Variants of a nanobody against a UPF0033 domain-containing protein

The target was a UPF0033 domain-containing protein from Acetobacter orientalis.

Target sequence: MMHDTPLLPDSTVPGIKVLDLIHEKCPMTFVRARLALDSLPSGGTLAVRLQGAEPLKNVKRSVLALGHLVLGEQPERDTIVILTVQKK

Starting nanobody, numbered sequentially along the chain: QLQLQESGPGLVKPSETLSLTCTVSGGSISVIYLFWGWIRQPPGKGLEWIGHINAKGITYYEPSLENRVTISVDTSKNQFSLKLSSVTAADTAVYYCARINLLTLRLHRGQGTLVTVSS

The two are predicted to dock like this:
Amino acid sequence: MMHDTPLLPDSTVPGIKVLDLIHEKCPMTFVRARLALDSLPSGGTLAVRLQGAEPLKNVKRSVLALGHLVLGEQPERDTIVILTVQKK
Amino acid sequence: QLQLQESGPGLVKPSETLSLTCTVSGGSISVIYLFWGWIRQPPGKGLEWIGHINAKGITYYEPSLENRVTISVDTSKNQFSLKLSSVTAADTAVYYCARINLLTLRLHRGQGTLVTVSS
Repeated sequence: MMHDTPLLPDSTVPGIKVLDLIHEKCPMTFVRARLALDSLPSGGTLAVRLQGAEPLKNVKRSVLALGHLVLGEQPERDTIVILTVQKK
Repeated sequence: QLQLQESGPGLVKPSETLSLTCTVSGGSISVIYLFWGWIRQPPGKGLEWIGHINAKGITYYEPSLENRVTISVDTSKNQFSLKLSSVTAADTAVYYCARINLLTLRLHRGQGTLVTVSS
């Protein structure tokens, strides 16, 4: 039987960081996202859960300006979107 | 629809190399947002990440295992593998192969296979 489980925030999977920012407000959303990216090696992956269009736009713009790659945006539920970023 | 099946010897002698293969069906292994990994659970203990490989062939290993572990992929067979060298009794565990979807943040793992390290 196959097991399907969510990958939880604060996961210890090497090279992957999952950050839950649905309760954060600007500017702390992109501050925390940038700090998380700084902690990853090149090629590492950050997935952030964001609530609403404004945090998504701001964080996405910030990571792109820093030269990182956006792998995708995935709606989860309501206004929550998972933004997945690969560190330069 | 997606299935992950572990295969390999269930008994390995100390100092030898543990070798497992994961056969993937119901989906392609070569997708940029999918990572392929190995997890183990020693008896009476929690799940322990071993490592994973991404679509570009970049590997990430648990630091304590890094010098003994190799994860590789064979796209022609839609398989990925684990080699863990110089095993001891501490490496006895149920081993699971796994797919990590980085867009949905879902982890899919197989049923697991027990590997016992014993003389």

All structures and outcomes here were computed, and none reflects a measured affinity.

1. The first variant combined Y60N in CDR2 with H108K in CDR3. Y60 had rested against target P14, G15, P41 and G44 and hydrogen-bonded to the backbone of G43 and G44, while H108 lay on target M2 and D4. The pair was predicted to enhance affinity and became the parent sequence. N60 kept only the P14 and G15 contacts, and K108 had the same partners as the histidine. The tyrosine's hydrogen bonds were apparently dispensable, though this variant alone could not say which mutation helped.

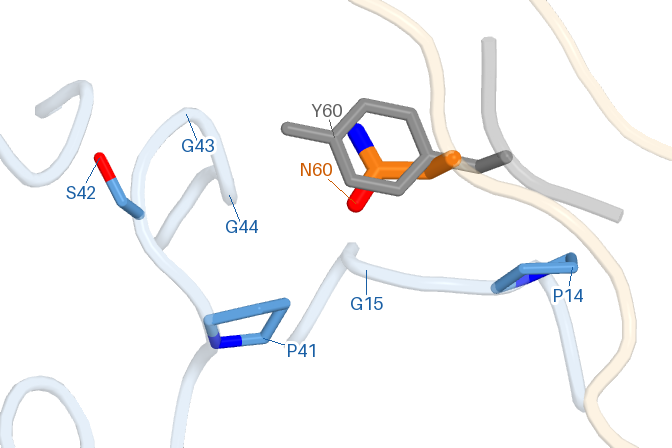
Y60N beside target P14, G15 and P41 to G44, with the old side chain gray, the new one orange and target residues blue. These views use one predicted model apiece and draw its polar contacts as dashes; the description keeps to bonds found in a majority of the models.

2. L102Q changed a CDR3 leucine that touched target I16 and T45 and made a backbone hydrogen bond to T84. After this mutation, the binder was predicted to hold on far more loosely than the parent sequence. No reliable placement emerged, but a polar amide probably suited the greasy surface around target I16 poorly.

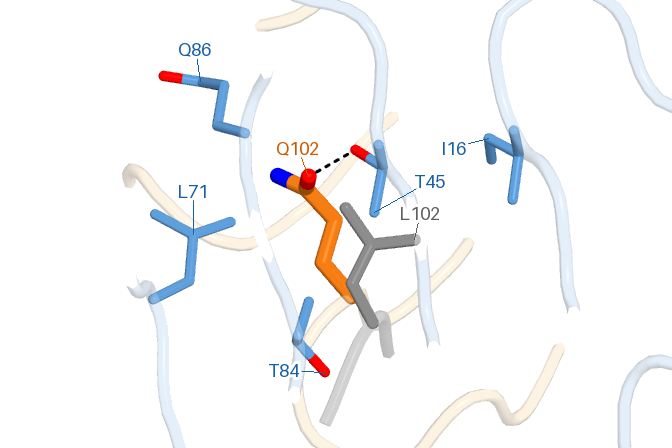
L102Q with target I16, T45, L71, T84 and Q86.

3. R106I replaced a CDR3 arginine that formed a salt bridge with target D4, bonded to its backbone and lay along T5 and P6. Against the parent sequence, predicted binding was a tie, and arginine stayed. I106 packed against target D4 and P6, while binder K108 picked up a salt bridge to D4, which may have compensated.

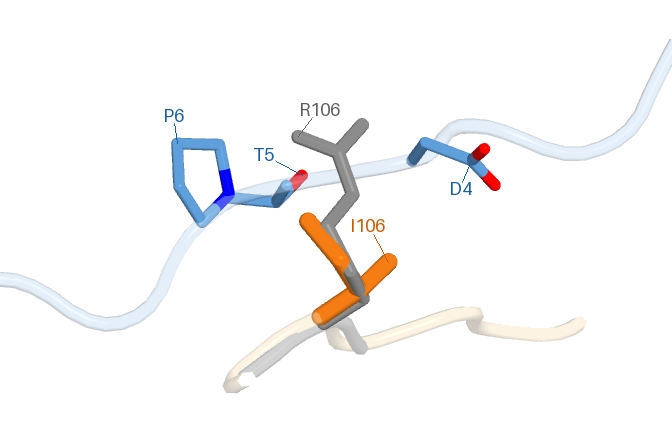
R106I with target D4, T5 and P6.

4. K108H restored histidine where the lysine touched target M2 and D4. The expectation was essentially unchanged binding, so lysine remained. Histidine met the same two residues. Because this variant differed from the start only by Y60N, it pointed to that mutation as the source of the earlier gain.

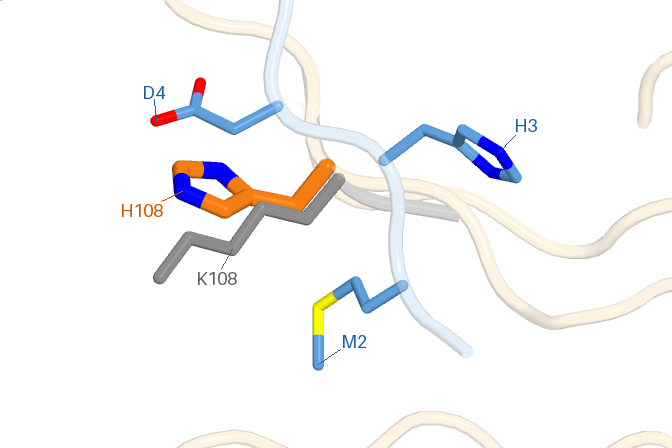
K108H with target M2, H3 and D4.

5. N60D and R106T together altered the asparagine on target P14 and G15 and the arginine on target D4, T5 and P6. The pair was computed to reduce affinity sharply and was dropped. The complex was too uncertain to interpret. Adding an acid while removing the arginine beside target D4 may have been electrostatically costly, but the two effects could not be separated.

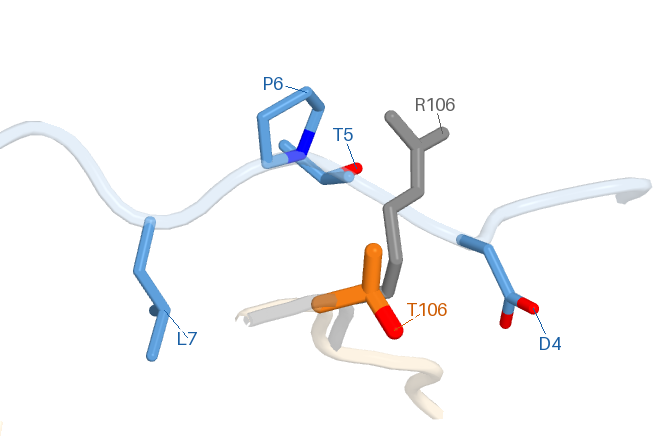
R106T with target D4, T5, P6 and L7.

6. I32Y changed a CDR1 isoleucine that only grazed target L71. Afterwards, the modelled binder held on more tightly than the parent sequence, and the mutation was carried forward. Y32 hydrogen-bonded to the backbone of target L71. Its longer reach and hydroxyl group likely let it use a polar site that isoleucine could not.

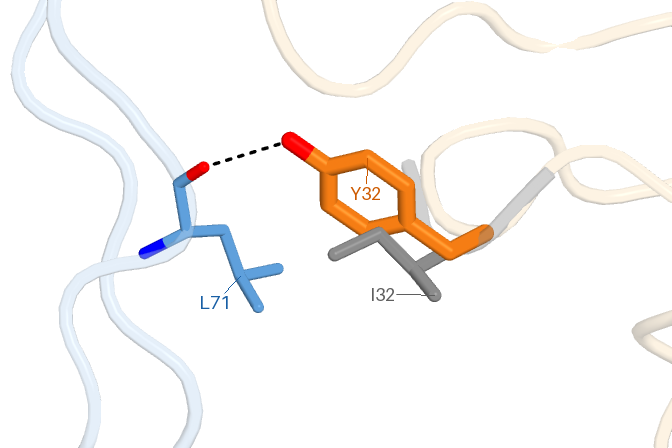
I32Y beside target L71.

7. Y61W came with L107H. In CDR2, Y61 scarcely reached target P14; in CDR3, L107 paired its backbone with target T5 and leaned on L7. The predicted advantage went to the parent sequence, which was retained. W61 remained peripheral, while H107 kept the backbone pairing and added contacts to target T5 but left L7. Losing that nonpolar contact may have hurt, although the tryptophan could also have contributed.

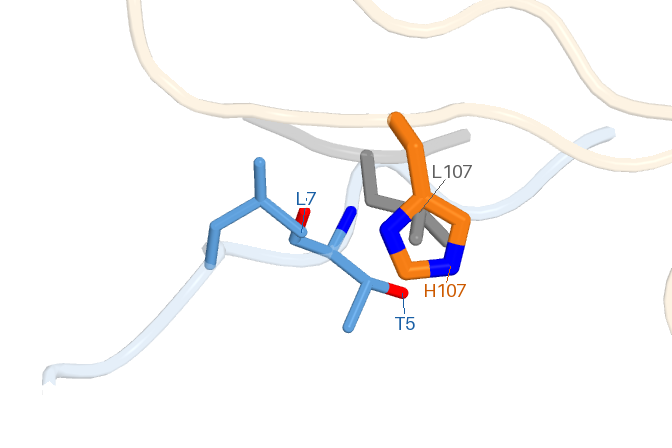
L107H with target T5 and L7.

8. N60H replaced an asparagine that by then touched only target P14. The prediction was stronger binding, and this became the parent sequence. H60 covered both P14 and G15 of the target. A compact ring plausibly fitted this loop well, though coverage alone was no explanation, since the original tyrosine had touched more and fared worse.

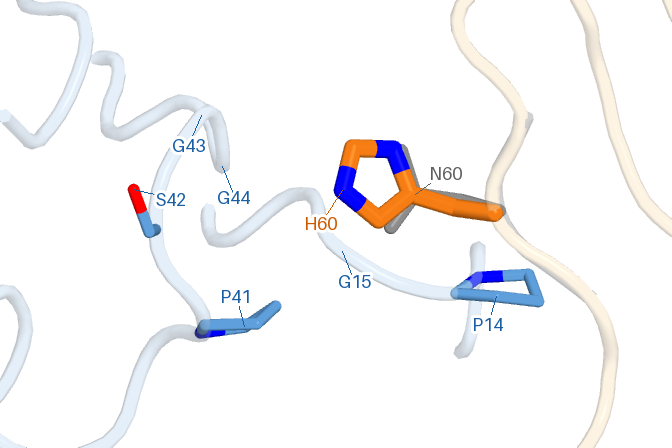
N60H with target P14, G15 and P41 to G44.

9. L103D put aspartate in place of a CDR3 leucine lying on target L71 and G72. It was predicted to be strongly affinity-reducing, and leucine stayed. There was no trustworthy complex to inspect. The likely cost was stripping water from a carboxylate against a patch that offered no countercharge.

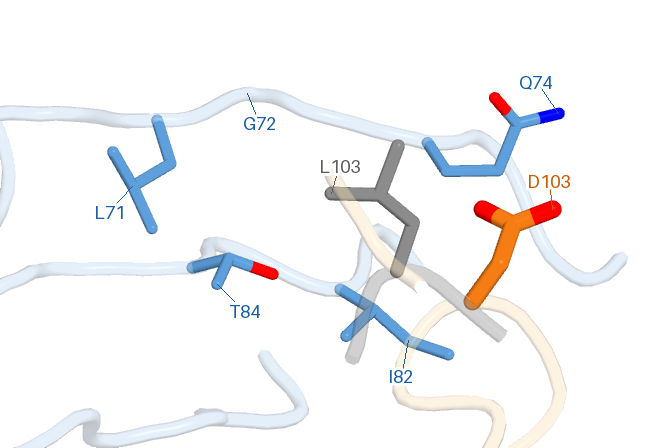
L103D with target L71, G72, Q74, I82 and T84.

10. R106D reversed the charge of the arginine paired with target D4 and resting on T5 and P6. With it, the binder was expected to grip far more loosely than the parent sequence. Its position on the target was unresolved. Since isoleucine had been tolerated here, repulsion from target D4 and poorer packing seemed likelier causes than loss of the salt bridge alone.

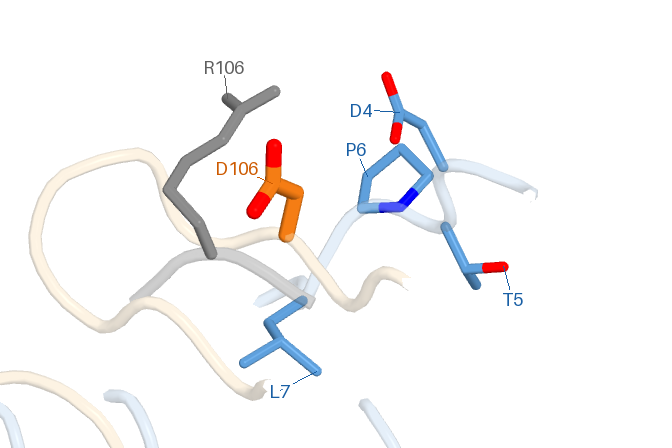
R106D with target D4, T5, P6 and L7.

11. K108H was tried again in the newer background, where lysine still lay on target M2 and D4. In computed binding, variant and parent sequence finished level, and lysine was kept. Histidine again preserved both contacts, suggesting that this site did not need a full positive charge.

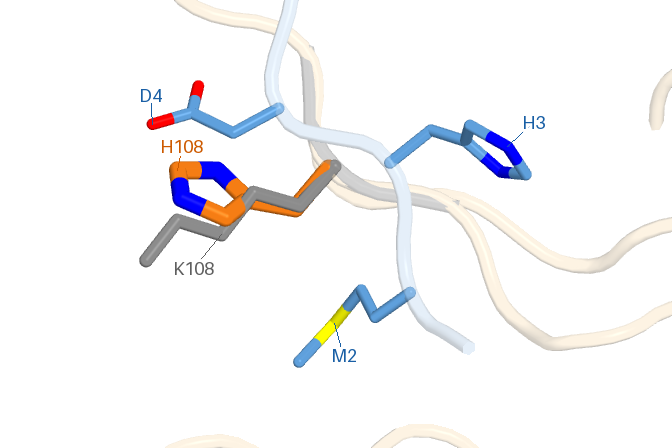
K108H beside target M2, H3 and D4.

12. I100Y was combined with R106N, both in CDR3. I100 had brushed target L7, V13 and I16, while R106 engaged target D4, T5 and P6. The pair was expected to weaken binding greatly and was set aside. No dependable structure resulted. Tyrosine might have crowded a nonpolar space, or asparagine might have served poorly beside target D4 and P6; neither was tested alone.

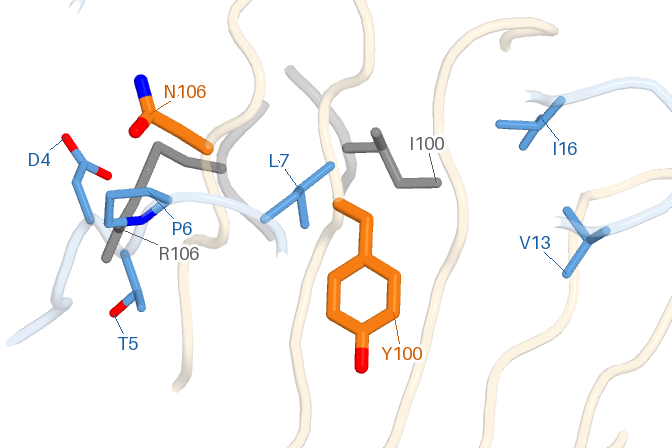
I100Y and R106N with target D4 to L7, V13 and I16.

13. F35Y and L107Y changed a CDR1 phenylalanine on target I16 and the leucine whose backbone paired with target T5. The combination was predicted to be affinity-enhancing, and both entered the parent sequence. Y35 hydrogen-bonded to target Q86, and Y107 kept the backbone pairing while lying across target T5 and L7. Either the new polar bond or the broader packing could have accounted for the gain, which came despite binder R109 losing its hold on target H3.

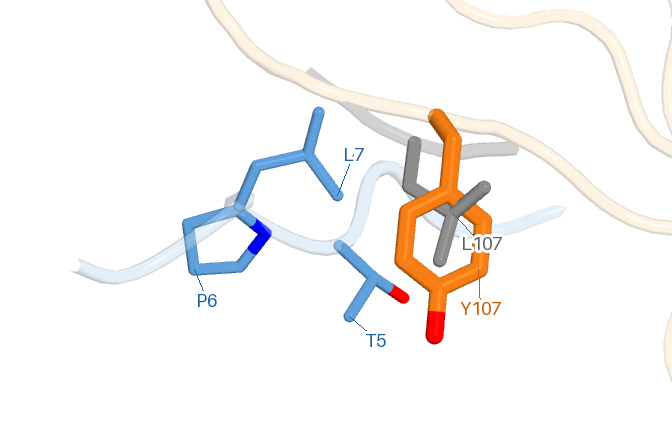
L107Y with target T5, P6 and L7.

14. L105G removed the side chain of a CDR3 leucine that nestled among target V18, A47 and I82 and paired its backbone with L7. After the mutation, the predicted hold was far looser than that of the parent sequence, and leucine was retained. The binder could not be placed with confidence. Glycine presumably left the hydrophobic patch unfilled and made the paired backbone more flexible.

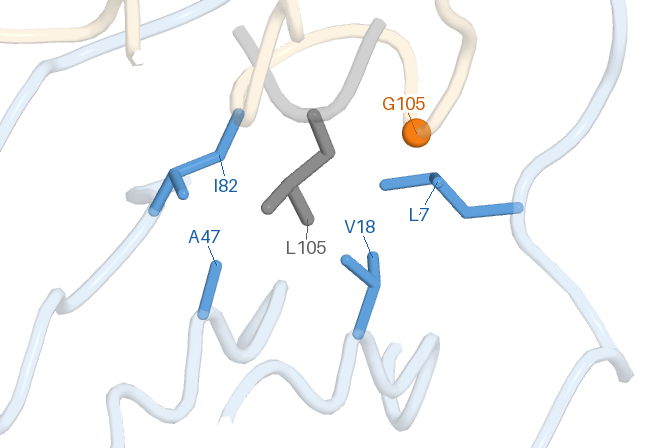
L105G with target L7, V18, A47 and I82.

15. Y107R exchanged the tyrosine lying across target T5 and L7 for arginine. In modelled binding, the advantage lay with the parent sequence, so tyrosine stayed. R107 preserved the backbone pairing and added a hydrogen bond to target T5, but gave up the packing on T5 and L7. As with the earlier histidine, an extra polar bond seemed a poor substitute for nonpolar contact.

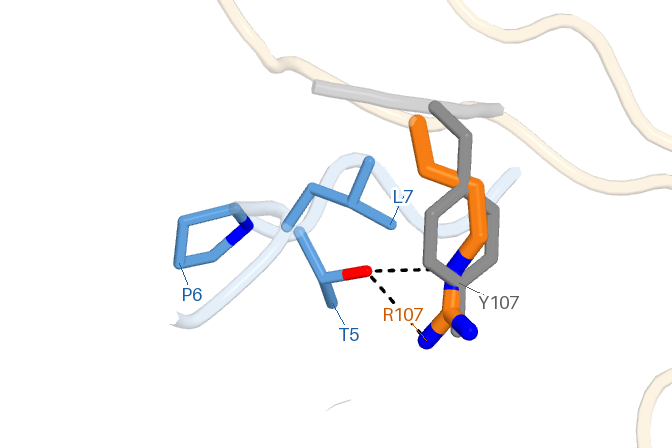
Y107R with target T5, P6 and L7.

16. I100K placed lysine where isoleucine now sat against target I16. The expectation was much weaker binding, and the mutation was not kept. No credible binding arrangement was found, probably because the charge would have been buried near target L7, V13 and I16.

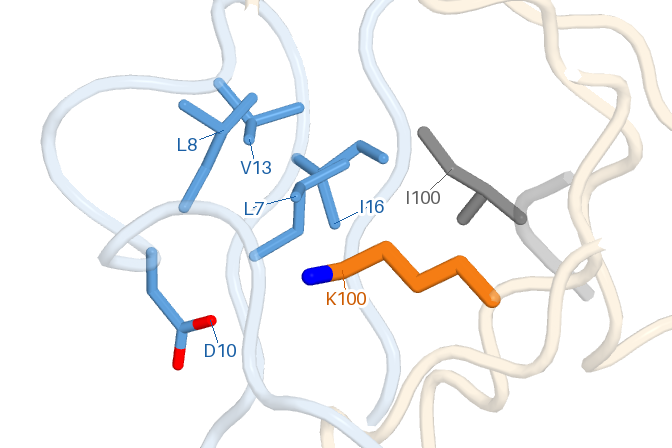
I100K with target L7, L8, D10, V13 and I16.

17. L102V shortened the leucine that touched target I16 and T45 and bonded through its backbone to T84. It was computed to enhance affinity and was adopted. V102 kept that bond and packed against target T45 and T84, while binder Y35 now reached I16 and hydrogen-bonded to T45. The smaller, still nonpolar side chain may have let its neighbors settle more closely onto the target's strands.

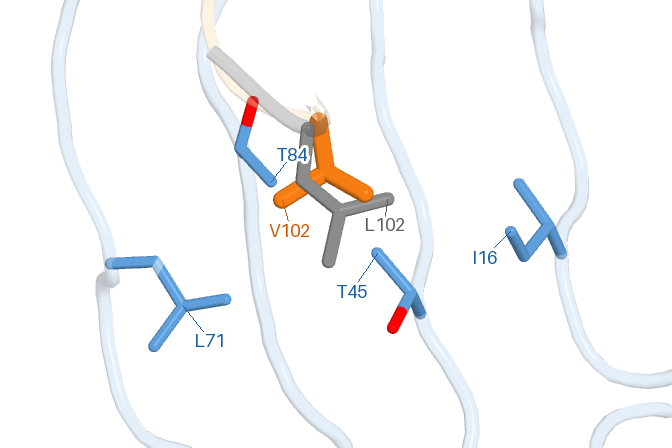
L102V with target I16, T45, L71 and T84.

That last variant was the best overall. It carried I32Y, F35Y, Y60H, L102V, L107Y and H108K, had a confidently modelled interface, and was predicted to bind far better than the start.

Final sequence: QLQLQESGPGLVKPSETLSLTCTVSGGSISVYYLYWGWIRQPPGKGLEWIGHINAKGITHYEPSLENRVTISVDTSKNQFSLKLSSVTAADTAVYYCARINVLTLRYKRGQGTLVTVSS

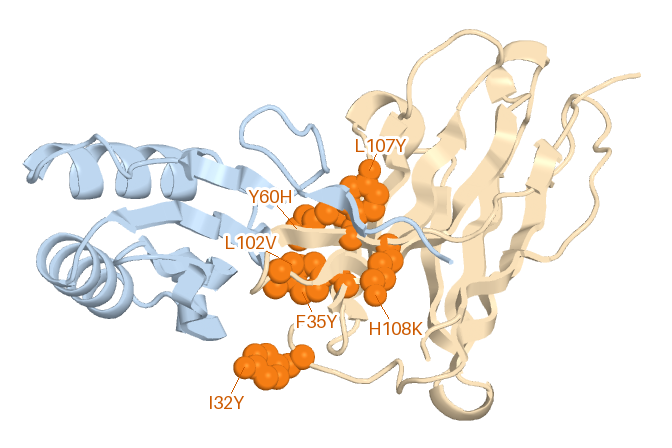
The whole final complex, with the target pale blue, the binder pale orange and side chains that differ from the start as orange spheres.

The predictions favored a largely hydrophobic CDR3 whose backbone bonded to target T5, L7 and T84. On the binder, that meant leucine at 105 for target V18, A47 and I82, leucine at 103 over target L71 and G72, and isoleucine at 100 beside target I16. Binder position 102 did best with a compact valine, and 107 with a side chain able to cover target L7, such as tyrosine. Near target D4, binder position 106 accepted arginine or isoleucine, and 108 lysine or histidine.

Around that core, the models preferred binder Y32 reaching the backbone of target L71 and binder H60 on target P14 and G15. Binder Y35 fitted beside target I16 and T45, though its own contribution was never isolated. The changes to avoid in the binder, by these predictions, were lysine at 100, glutamine at 102, an acid at 103 or 106, loss of the side chain at 105, and trading packing for polar contacts at 107.